# An antibody interface with a GXWXG protein

The starting design was an antibody Fv, a paired heavy and light variable domain, placed against a GXWXG protein from Candidatus Kentron sp. FW. All structures and outcomes here were computed by structure prediction, and none has been tested experimentally.

Target sequence, possibly a single domain: MSEKSVANFIEKCLSGDARQEDIDDFVEQWHEGDGGLPLNEYLGMTETEYSLWVTNPETLSIVIDNHRMVRSTIPRPPVSAIEGKGLRVAV

Starting design, numbered sequentially along each chain: VH: DVQLQESGPSLVKPSQTLSLTCSVTGDSVTSGAWSWIRKFPGNRLEYMGFVSRSGSTLYNPSLKSRISITRDTSKNQYYLDLNSVTTEDTATYYCANGELYYWGQGTLVTVSA VL: DIVLTQSPATLSVTPGNSVSLSCRASQSISLDLHWYQQKSHESPRLLIKYTVQLVSGIPSRFSGSGSGTDFTLSINSVETEDFGMYFCQQSYKRPWTFGGGTKLEIK

In silico complex, binder last:
């Protein structure tokens, strides 16, 4: 409760608090920073996403878009017709 | 056009404090992070620590509480103090920026009785 | 601490030939491996960052590859100005560490 995770680069892009062009600023902050995380985790990337981005920087927009698509696929529960038993909406 | 230059004594006696200065030109010492690295005889490099853009510091645990990195924004300099040196601290000392892209020329410090 | 082991310790090459320098990490460091050159009487020079990213101003005959624990610096058609020491450095975990270096010398 008292400890809060700081939003990473990907999360900030999804919320609109950062743009993809800001990634170099985040890398710079990581260089100066707390030293607690590997860079890919600091940015909010899986190892696969990080490898794509490091080897082909053009893939950054795809990485961000994939995170947007995953968030937006959480279904609205029209399945409430079966929710007489309390079943939560699947994602 | 960023340049770094180490200065300080080349000979220090055991148990004394090794004090070095890095003079930065072509950039402000407050616009980035600044590091100290040393190279021992036999080509072993050790990252010692840095002072961040905000003035926070992070040190290699191997140096424990012996190390201090500070800066003086009015002189555009940053400093290394290493306390209680022994002959094992004999090395070439480099200043560098946080990314380790810009390096000074290095200064050999010998610790000897 | 993450140990980086460079091999060979010394590599003798005739100018014009190509070489590869090895760096192995004691644990996975993802792609967070950087290469430096240090010639006699000069400061270290960053050549490649993040395994593969050639630094601006570095000749294209330098390249890097690898991931995880095994990394390679390749120099295509070595030139006389390339002789000197080469170091790898990891930025995956604090404290940052360097390899022991490979000396590239004229055969």
């Amino acid at each position: 409760m008292s400890e809060k995770s700081v939003a990473n680069f990907i999360e900030k892009c999804l919320s609109g608090d950062a743009r993809q062009e800001d990634i170099d600023d985040f890398v710079e902050q990581w260089h100066e920073g707390d030293g607690g995380l590997p860079l890919n985790e600091y940015l909010g990337m899986t190892e696969t996403e990080y490898s794509l981005w490091v080897t082909n920087p053009e893939t950054l927009s795809i990485v961000i878009d994939n995170h947007r698509m995953v968030r937006s696929t959480i279904p609205r529960p029209p399945v409430s017709a079966i929710e007489g038993k309390g079943l939560r909406v699947a994602v | 056009d960023v340049q770094l230059q180490e200065s300080g004594p080349s000979l220090v006696k055991p148990s004394q404090t090794l004090s070095l200065t890095c003079s930065v030109t072509g950039d402000s010492v407050t616009s980035g992070a600044w590091s100290w690295i040393r190279k021992f005889p036999g080509n072993r490099l050790e990252y010692m620590g840095f002072v961040s853009r905000s003035g926070s510091t992070l040190y290699n645990p191997s140096l424990k509480s012996r190390i201090s990195i500070t800066r003086d924004t009015s002189k555009n300099q940053y400093y290394l103090d290493l306390n209680s040196v022994t002959t094992e601290d004999t090395a070439t000392y480099y200043c560098a920026n946080g990314e380790l892209y810009y390096w000074g020329q290095g200064t050999l410090v010998t610790v000897s009785a | 601490d993450i140990v980086l082991t460079q091999s060979p310790a010394t590599l003798s090459v005739t100018p014009g030939n190509s070489v590869s320098l090895s760096c192995r990490a004691s644990q996975s460091i993802s792609l967070d491996l950087h290469w430096y050159q240090q010639k006699s009487h000069e400061s270290p020079r960053l050549l490649i960052k993040y395994t593969v990213q050639l630094v601006s101003g570095i000749p294209s005959r330098f390249s890097g590859s690898g991931s995880g624990t095994d990394f390679t610096l390749s120099i295509n058609s070595v030139e006389t100005e390339d002789f000197g020491m080469y170091f790898c450095q990891q930025s995956y975990k604090r404290p940052w560490t360097f390899g022991g270096g490979t000396k590239l010398e004229i055969k």

The heavy chain sat at the end of a target helix. Heavy Ala33 and Phe50 rested against target Glu32, heavy Arg53 formed salt bridges with target Glu28 and Glu32, and heavy Glu99 lay against target His31.

The light chain spread onto the following loop and helices. Light Arg94 and Tyr50 hydrogen-bonded to target His31, light Asp32 to target Tyr50, and light Gln53 to the backbone of target Val54. Light Leu31, Val52 and Tyr92 added nonpolar contact.

Each variant was made from, and compared with, the top-ranked design at that point, called the working design.

## Light CDR1 and CDR3

Light Asp32Ile/Arg94Thr ranked worse than the starting design. Light Asp32 had hydrogen-bonded to target Tyr50, while light Arg94 had reached the backbone of target His31 and lain against target Gly35. Isoleucine has no hydrogen-bonding side chain, and threonine has little reach. The variant's placement was too uncertain to read new contacts, and either mutation could have been responsible.

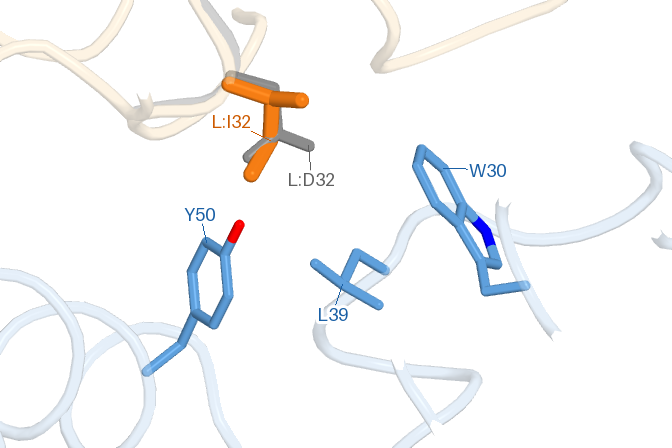
Light Asp32Ile, overlaid on the earlier pose near target Trp30, Leu39 and Tyr50, with the old side chain gray, the new one orange and the target blue. In every panel, a dashed line is a polar contact in that particular model; the text counts only contacts that most of the models share.

Light Ser91Lys/Arg94Ser also ranked worse. It put a long, charged side chain where light Ser91 had grazed target Trp30, and again removed the arginine that bonded to target His31. No reliable pose emerged. The shared loss of light Arg94 suggested that it mattered, although neither variant changed it alone.

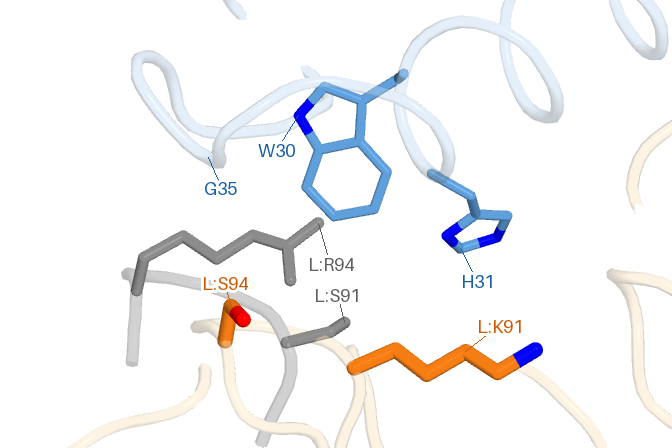
Light Ser91Lys/Arg94Ser with target Trp30, His31 and Gly35.

## Around target Glu28 to Glu32

Heavy Gly32Lys left the ranking about the same. The glycine, in CDR1, had only brushed target Glu32, and the lysine merely brushed target Glu28 as well. A positive charge near these acids formed no salt bridge, and the mutation was not kept.

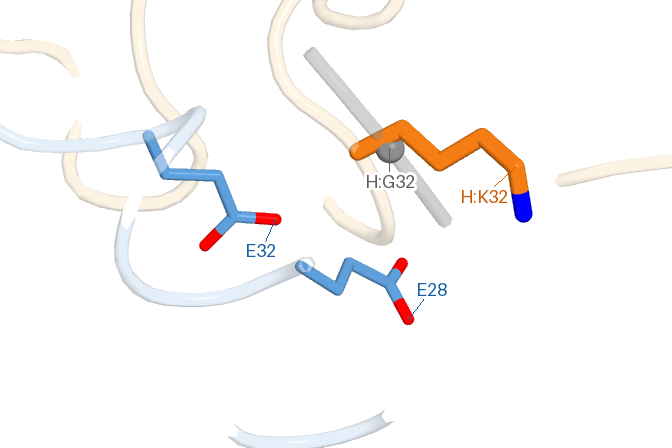
Heavy Gly32Lys near target Glu28 and Glu32.

Light Trp96Phe ranked better and became the working design. The CDR3 tryptophan had made only glancing contact with target Trp30 and His31, whereas phenylalanine settled against target Trp30. The smaller ring probably fitted the space more comfortably while still offering an aromatic surface.

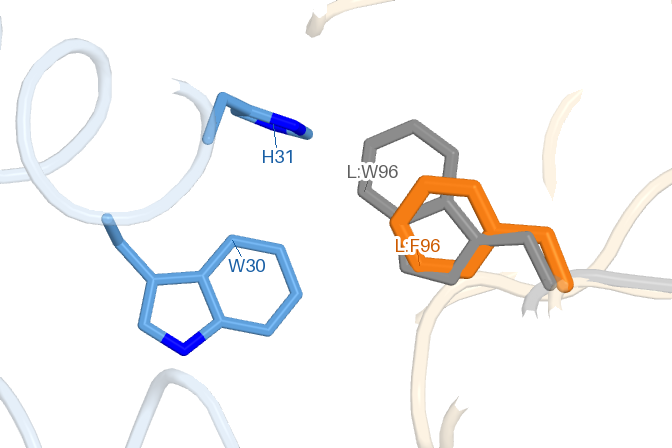
Light Trp96Phe beside target Trp30 and His31.

## Light CDR2 and target Val54

With light Gln53Gly, the design ranked far worse. The glutamine had hydrogen-bonded to the backbone of target Val54, and without it the complex could not be placed with confidence. Glycine both removes the side chain and loosens the backbone, so the cost may have come from the lost bond, a less ordered loop, or both.

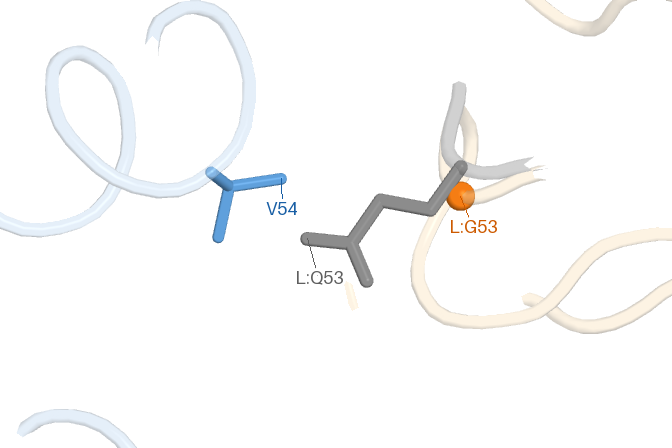
Light Gln53Gly, overlaid on the earlier pose beside target Val54.

## Heavy CDR3 and the rim of the site

Heavy Glu99Ile combined with light Ser30Phe ranked worse. The isoleucine kept the glutamate's contact with target His31 and added target Glu28. The phenylalanine lay against target Glu47, replacing the serine's hydrogen bond, and light Val52 lost touch with target Thr55. Both mutations put nonpolar groups beside acids, a plausible cost that could not be assigned to either one.

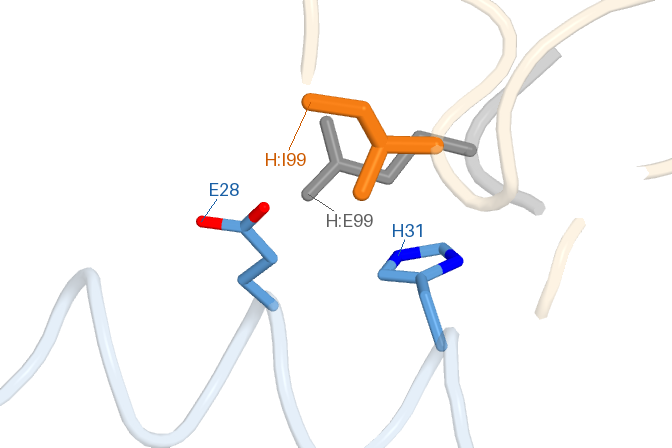
Heavy Glu99Ile with target Glu28 and His31.

Heavy Ser56Asn, in CDR2, made no real difference to the ranking. The serine had scarcely reached target Asp34, while the asparagine contacted it and formed a hydrogen bond. Meanwhile, light Ser30 lost its bond to target Glu47. The gain and loss may have cancelled, and the working design was unchanged.

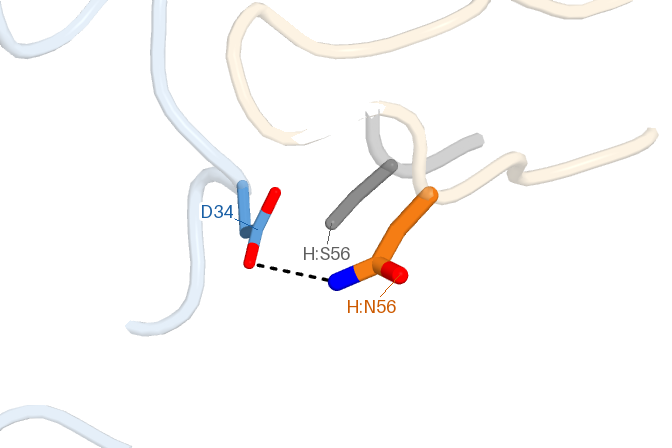
Heavy Ser56Asn next to target Asp34.

Heavy Glu99Arg ranked far better and was carried forward. The glutamate had rested on target His31, carrying a negative charge near an acidic helix face. Arginine kept that contact, lay along target Glu28, and formed salt bridges with target Asp24 and Glu28. Light Phe96 also gained contact with target His31. Turning likely repulsion into attraction apparently outweighed the loss of contacts from light Ser30 to target Glu47 and light Ser91 to target Trp30.

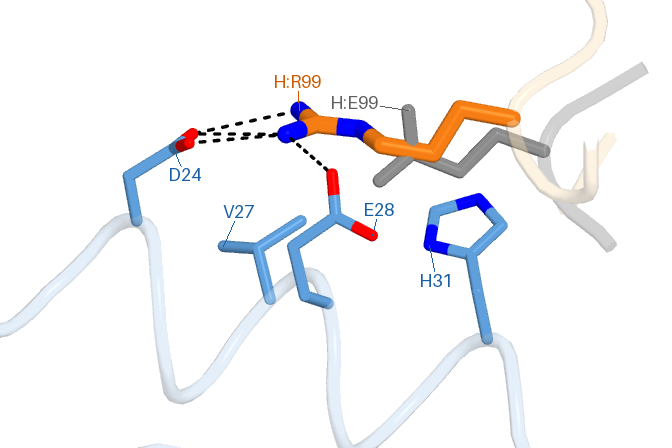
Heavy Glu99Arg with target Asp24, Val27, Glu28 and His31.

Light Ser30Ile ranked about level with the new working design. The serine now only skimmed target Tyr50, and isoleucine made fuller contact with both it and target Glu47. Extra nonpolar surface at this partly acidic spot brought no evident benefit, so the serine stayed.

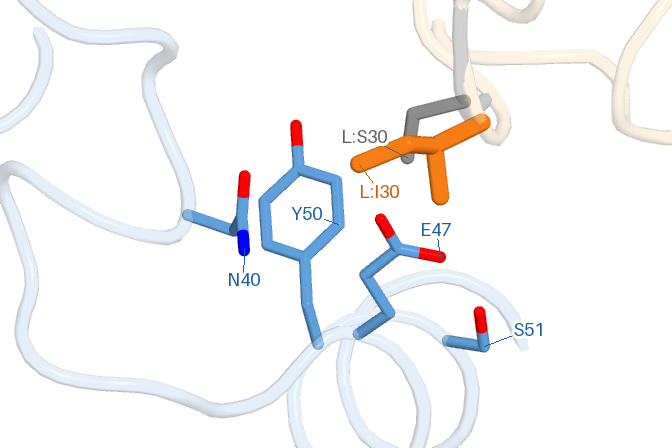
Light Ser30Ile among target Asn40, Glu47, Tyr50 and Ser51.

## Light CDR2 and CDR3 together

Light Gln53Met/Phe96Leu ranked far worse. Methionine still touched target Val54 but could not reproduce the glutamine's backbone hydrogen bond. Leucine made no consistent target contact where phenylalanine had met target Trp30 and His31. New contacts from light Tyr50 and Arg94 did not compensate. The result agreed with the earlier glycine variant in suggesting a role for the amide of light Gln53, though losing the aromatic ring may have mattered as much.

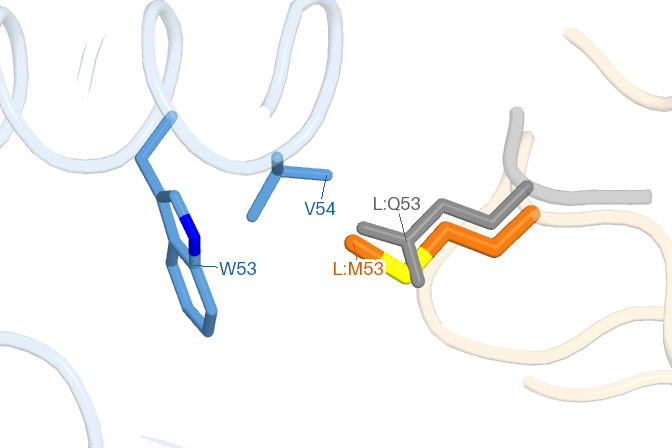
Light Gln53Met beside target Trp53 and Val54.

## Heavy CDR1 and CDR2 at the helix end

Heavy Ser31Gly/Ser52Asn ranked better, and both mutations entered the working design. Heavy position 31 had no stable target contact before or after. At heavy position 52, serine had only grazed target Glu32, whereas asparagine lay against it and hydrogen-bonded to its backbone. The backbone of heavy Ala33 also gained a bond to target Glu32. Helix ends often expose backbone groups that suit an amide, but the glycine may have helped by letting CDR1 adjust, so the credit could not be divided.

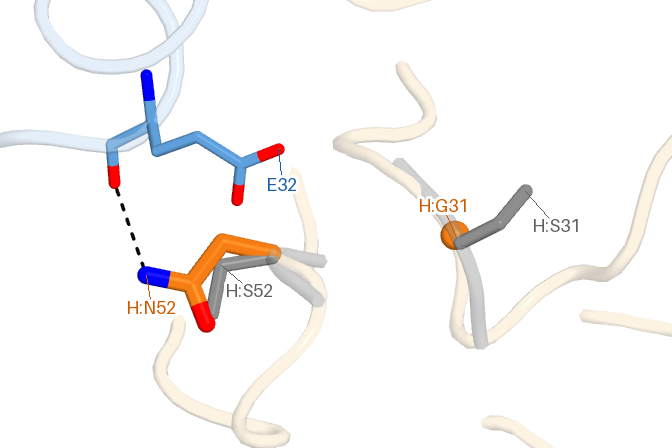
Heavy Ser31Gly/Ser52Asn with target Glu32.

The variant with heavy Phe50Lys ranked worse. The phenylalanine had covered target Glu32 and Gly33, while lysine instead hydrogen-bonded to the backbone of target His31 and Gly33. Light Arg94 gained contact with target Trp30, but hydrogen bonds from heavy Ala33, Asn52 and Arg53 to target Glu32 disappeared. The ring seemed to have supported a local arrangement that lysine disturbed.

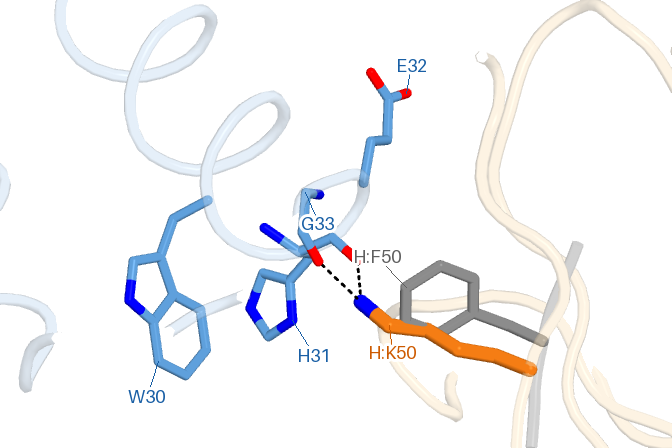
Heavy Phe50Lys with target Trp30, His31, Glu32 and Gly33.

Heavy Phe50Tyr ranked far worse, despite adding only a hydroxyl. The tyrosine hydrogen-bonded to the backbone of target Gly33 in place of phenylalanine's close fit. Heavy Arg99 lost its bonds to target Asp24, and light Phe96 lost contact with target His31. Accommodating the hydroxyl may have shifted the target. With both lysine and tyrosine here, new hydrogen bonds came with losses elsewhere.

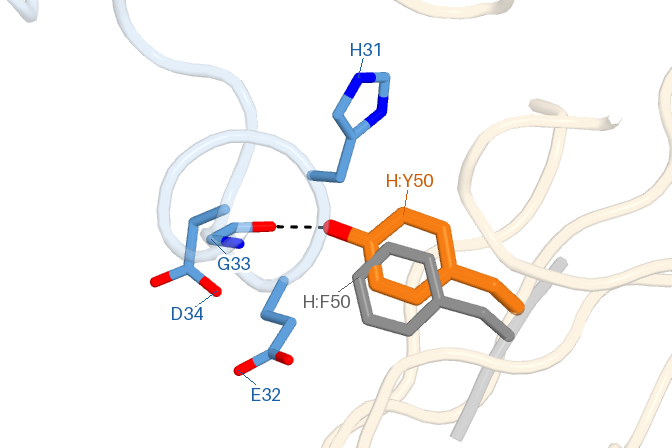
Heavy Phe50Tyr near target His31, Glu32, Gly33 and Asp34.

Changing heavy Asn52 to lysine, Asn52Lys, gave a worse ranking. The longer side chain left target Glu32 for a salt bridge with target Asp34. Heavy Phe50 lost contact with target Glu32, and heavy Arg99 let go of target Asp24, although light Leu31 and Tyr50 gained contacts. The short amide appeared to suit this position better than a charge reaching into the loop.

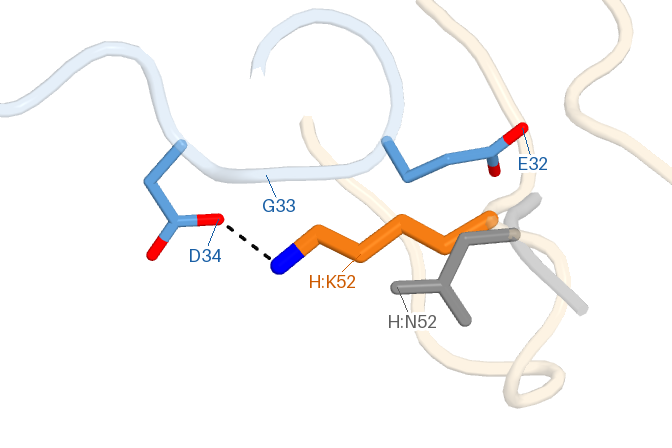
Heavy Asn52Lys with target Glu32, Gly33 and Asp34.

## The CDR3 loops along the acidic helix

Light Ser91Ile ranked worse. Like the serine, the isoleucine hardly met target Trp30, so its own contacts did not explain the result. Elsewhere, heavy Arg99 exchanged its bonds to target Asp24 for one to target His31, and heavy Ala33 lost its hydrogen bond to target Glu32. The branched side chain may have nudged neighbouring loops.

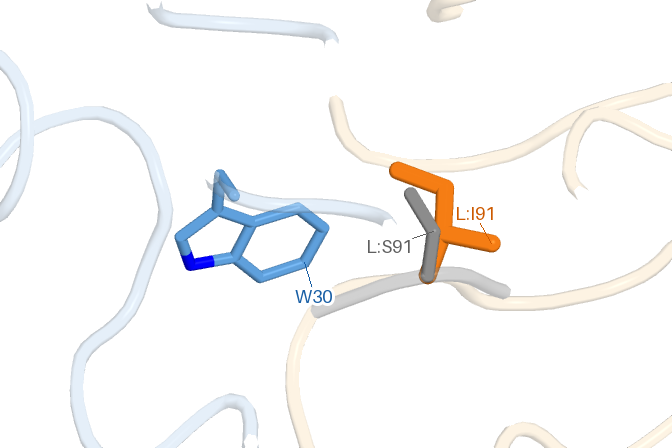
Light Ser91Ile near target Trp30.

Heavy Arg99Phe ranked worse as well. The ring still lay against target Glu28 and His31, but arginine's salt bridges, its bond to the backbone of target Asp24 and its contact with target Val27 were gone. Heavy Arg53 picked up a salt bridge with target Glu28, while backbone bonds from heavy Ala33 and Arg53 to target Glu32 were lost. Bulk alone apparently could not replace the positive charge.

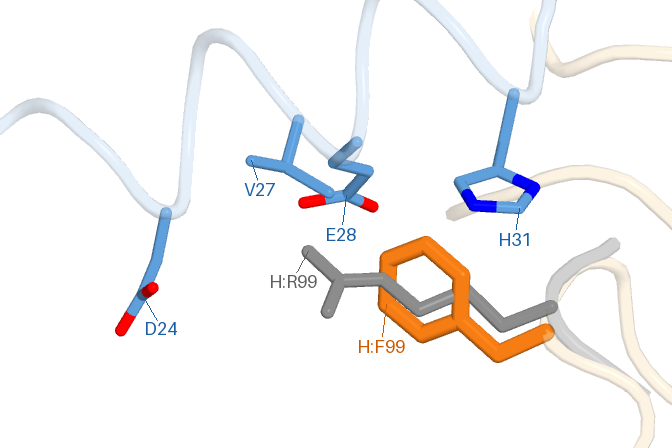
Heavy Arg99Phe with target Asp24, Val27, Glu28 and His31.

## What this target wants from a binder

The best design overall carried heavy Ser31Gly/Ser52Asn/Glu99Arg and light Trp96Phe. It ranked far better than the start and had a confidently predicted interface.

Final design: VH: DVQLQESGPSLVKPSQTLSLTCSVTGDSVTGGAWSWIRKFPGNRLEYMGFVNRSGSTLYNPSLKSRISITRDTSKNQYYLDLNSVTTEDTATYYCANGRLYYWGQGTLVTVSA VL: DIVLTQSPATLSVTPGNSVSLSCRASQSISLDLHWYQQKSHESPRLLIKYTVQLVSGIPSRFSGSGSGTDFTLSINSVETEDFGMYFCQQSYKRPFTFGGGTKLEIK

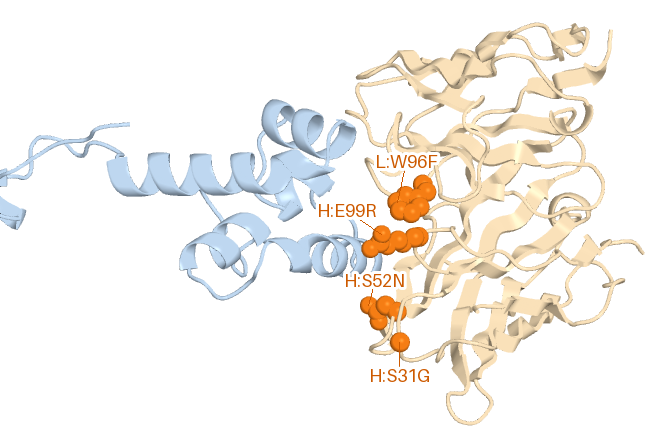
The whole final complex, with the target pale blue, the binder pale orange and side chains that differ from the start as orange spheres.

The predictions favored arginine at heavy 99, long enough to pair with target Asp24 and Glu28 while lying across target Val27 and His31. Around target Glu32 and Gly33, they favored phenylalanine at heavy 50 and asparagine at heavy 52, the latter introduced together with heavy Gly31. Heavy Ala33 and Arg53 completed that grip.

On the light chain, the predictions favored phenylalanine at 96 against target Trp30 and His31, glutamine at 53 for the backbone of target Val54, and a small serine at 91. Light Asp32 and Arg94 also seemed worth keeping as hydrogen-bonding partners, though they were changed only in double mutants.

The changes to avoid, by these predictions, were polar tips at heavy 50, acidic or purely nonpolar side chains at heavy 99, bulk at light 91 and removal of the amide at light 53. Although the site is acidic, added positive charge was no general remedy: lysine was neutral at heavy 32 and unfavorable at heavy 50 and 52. New contacts from heavy 56 and light 30 brought no predicted gain, and those that displaced the contacts around target Asp24 and Glu32 came with worse rankings.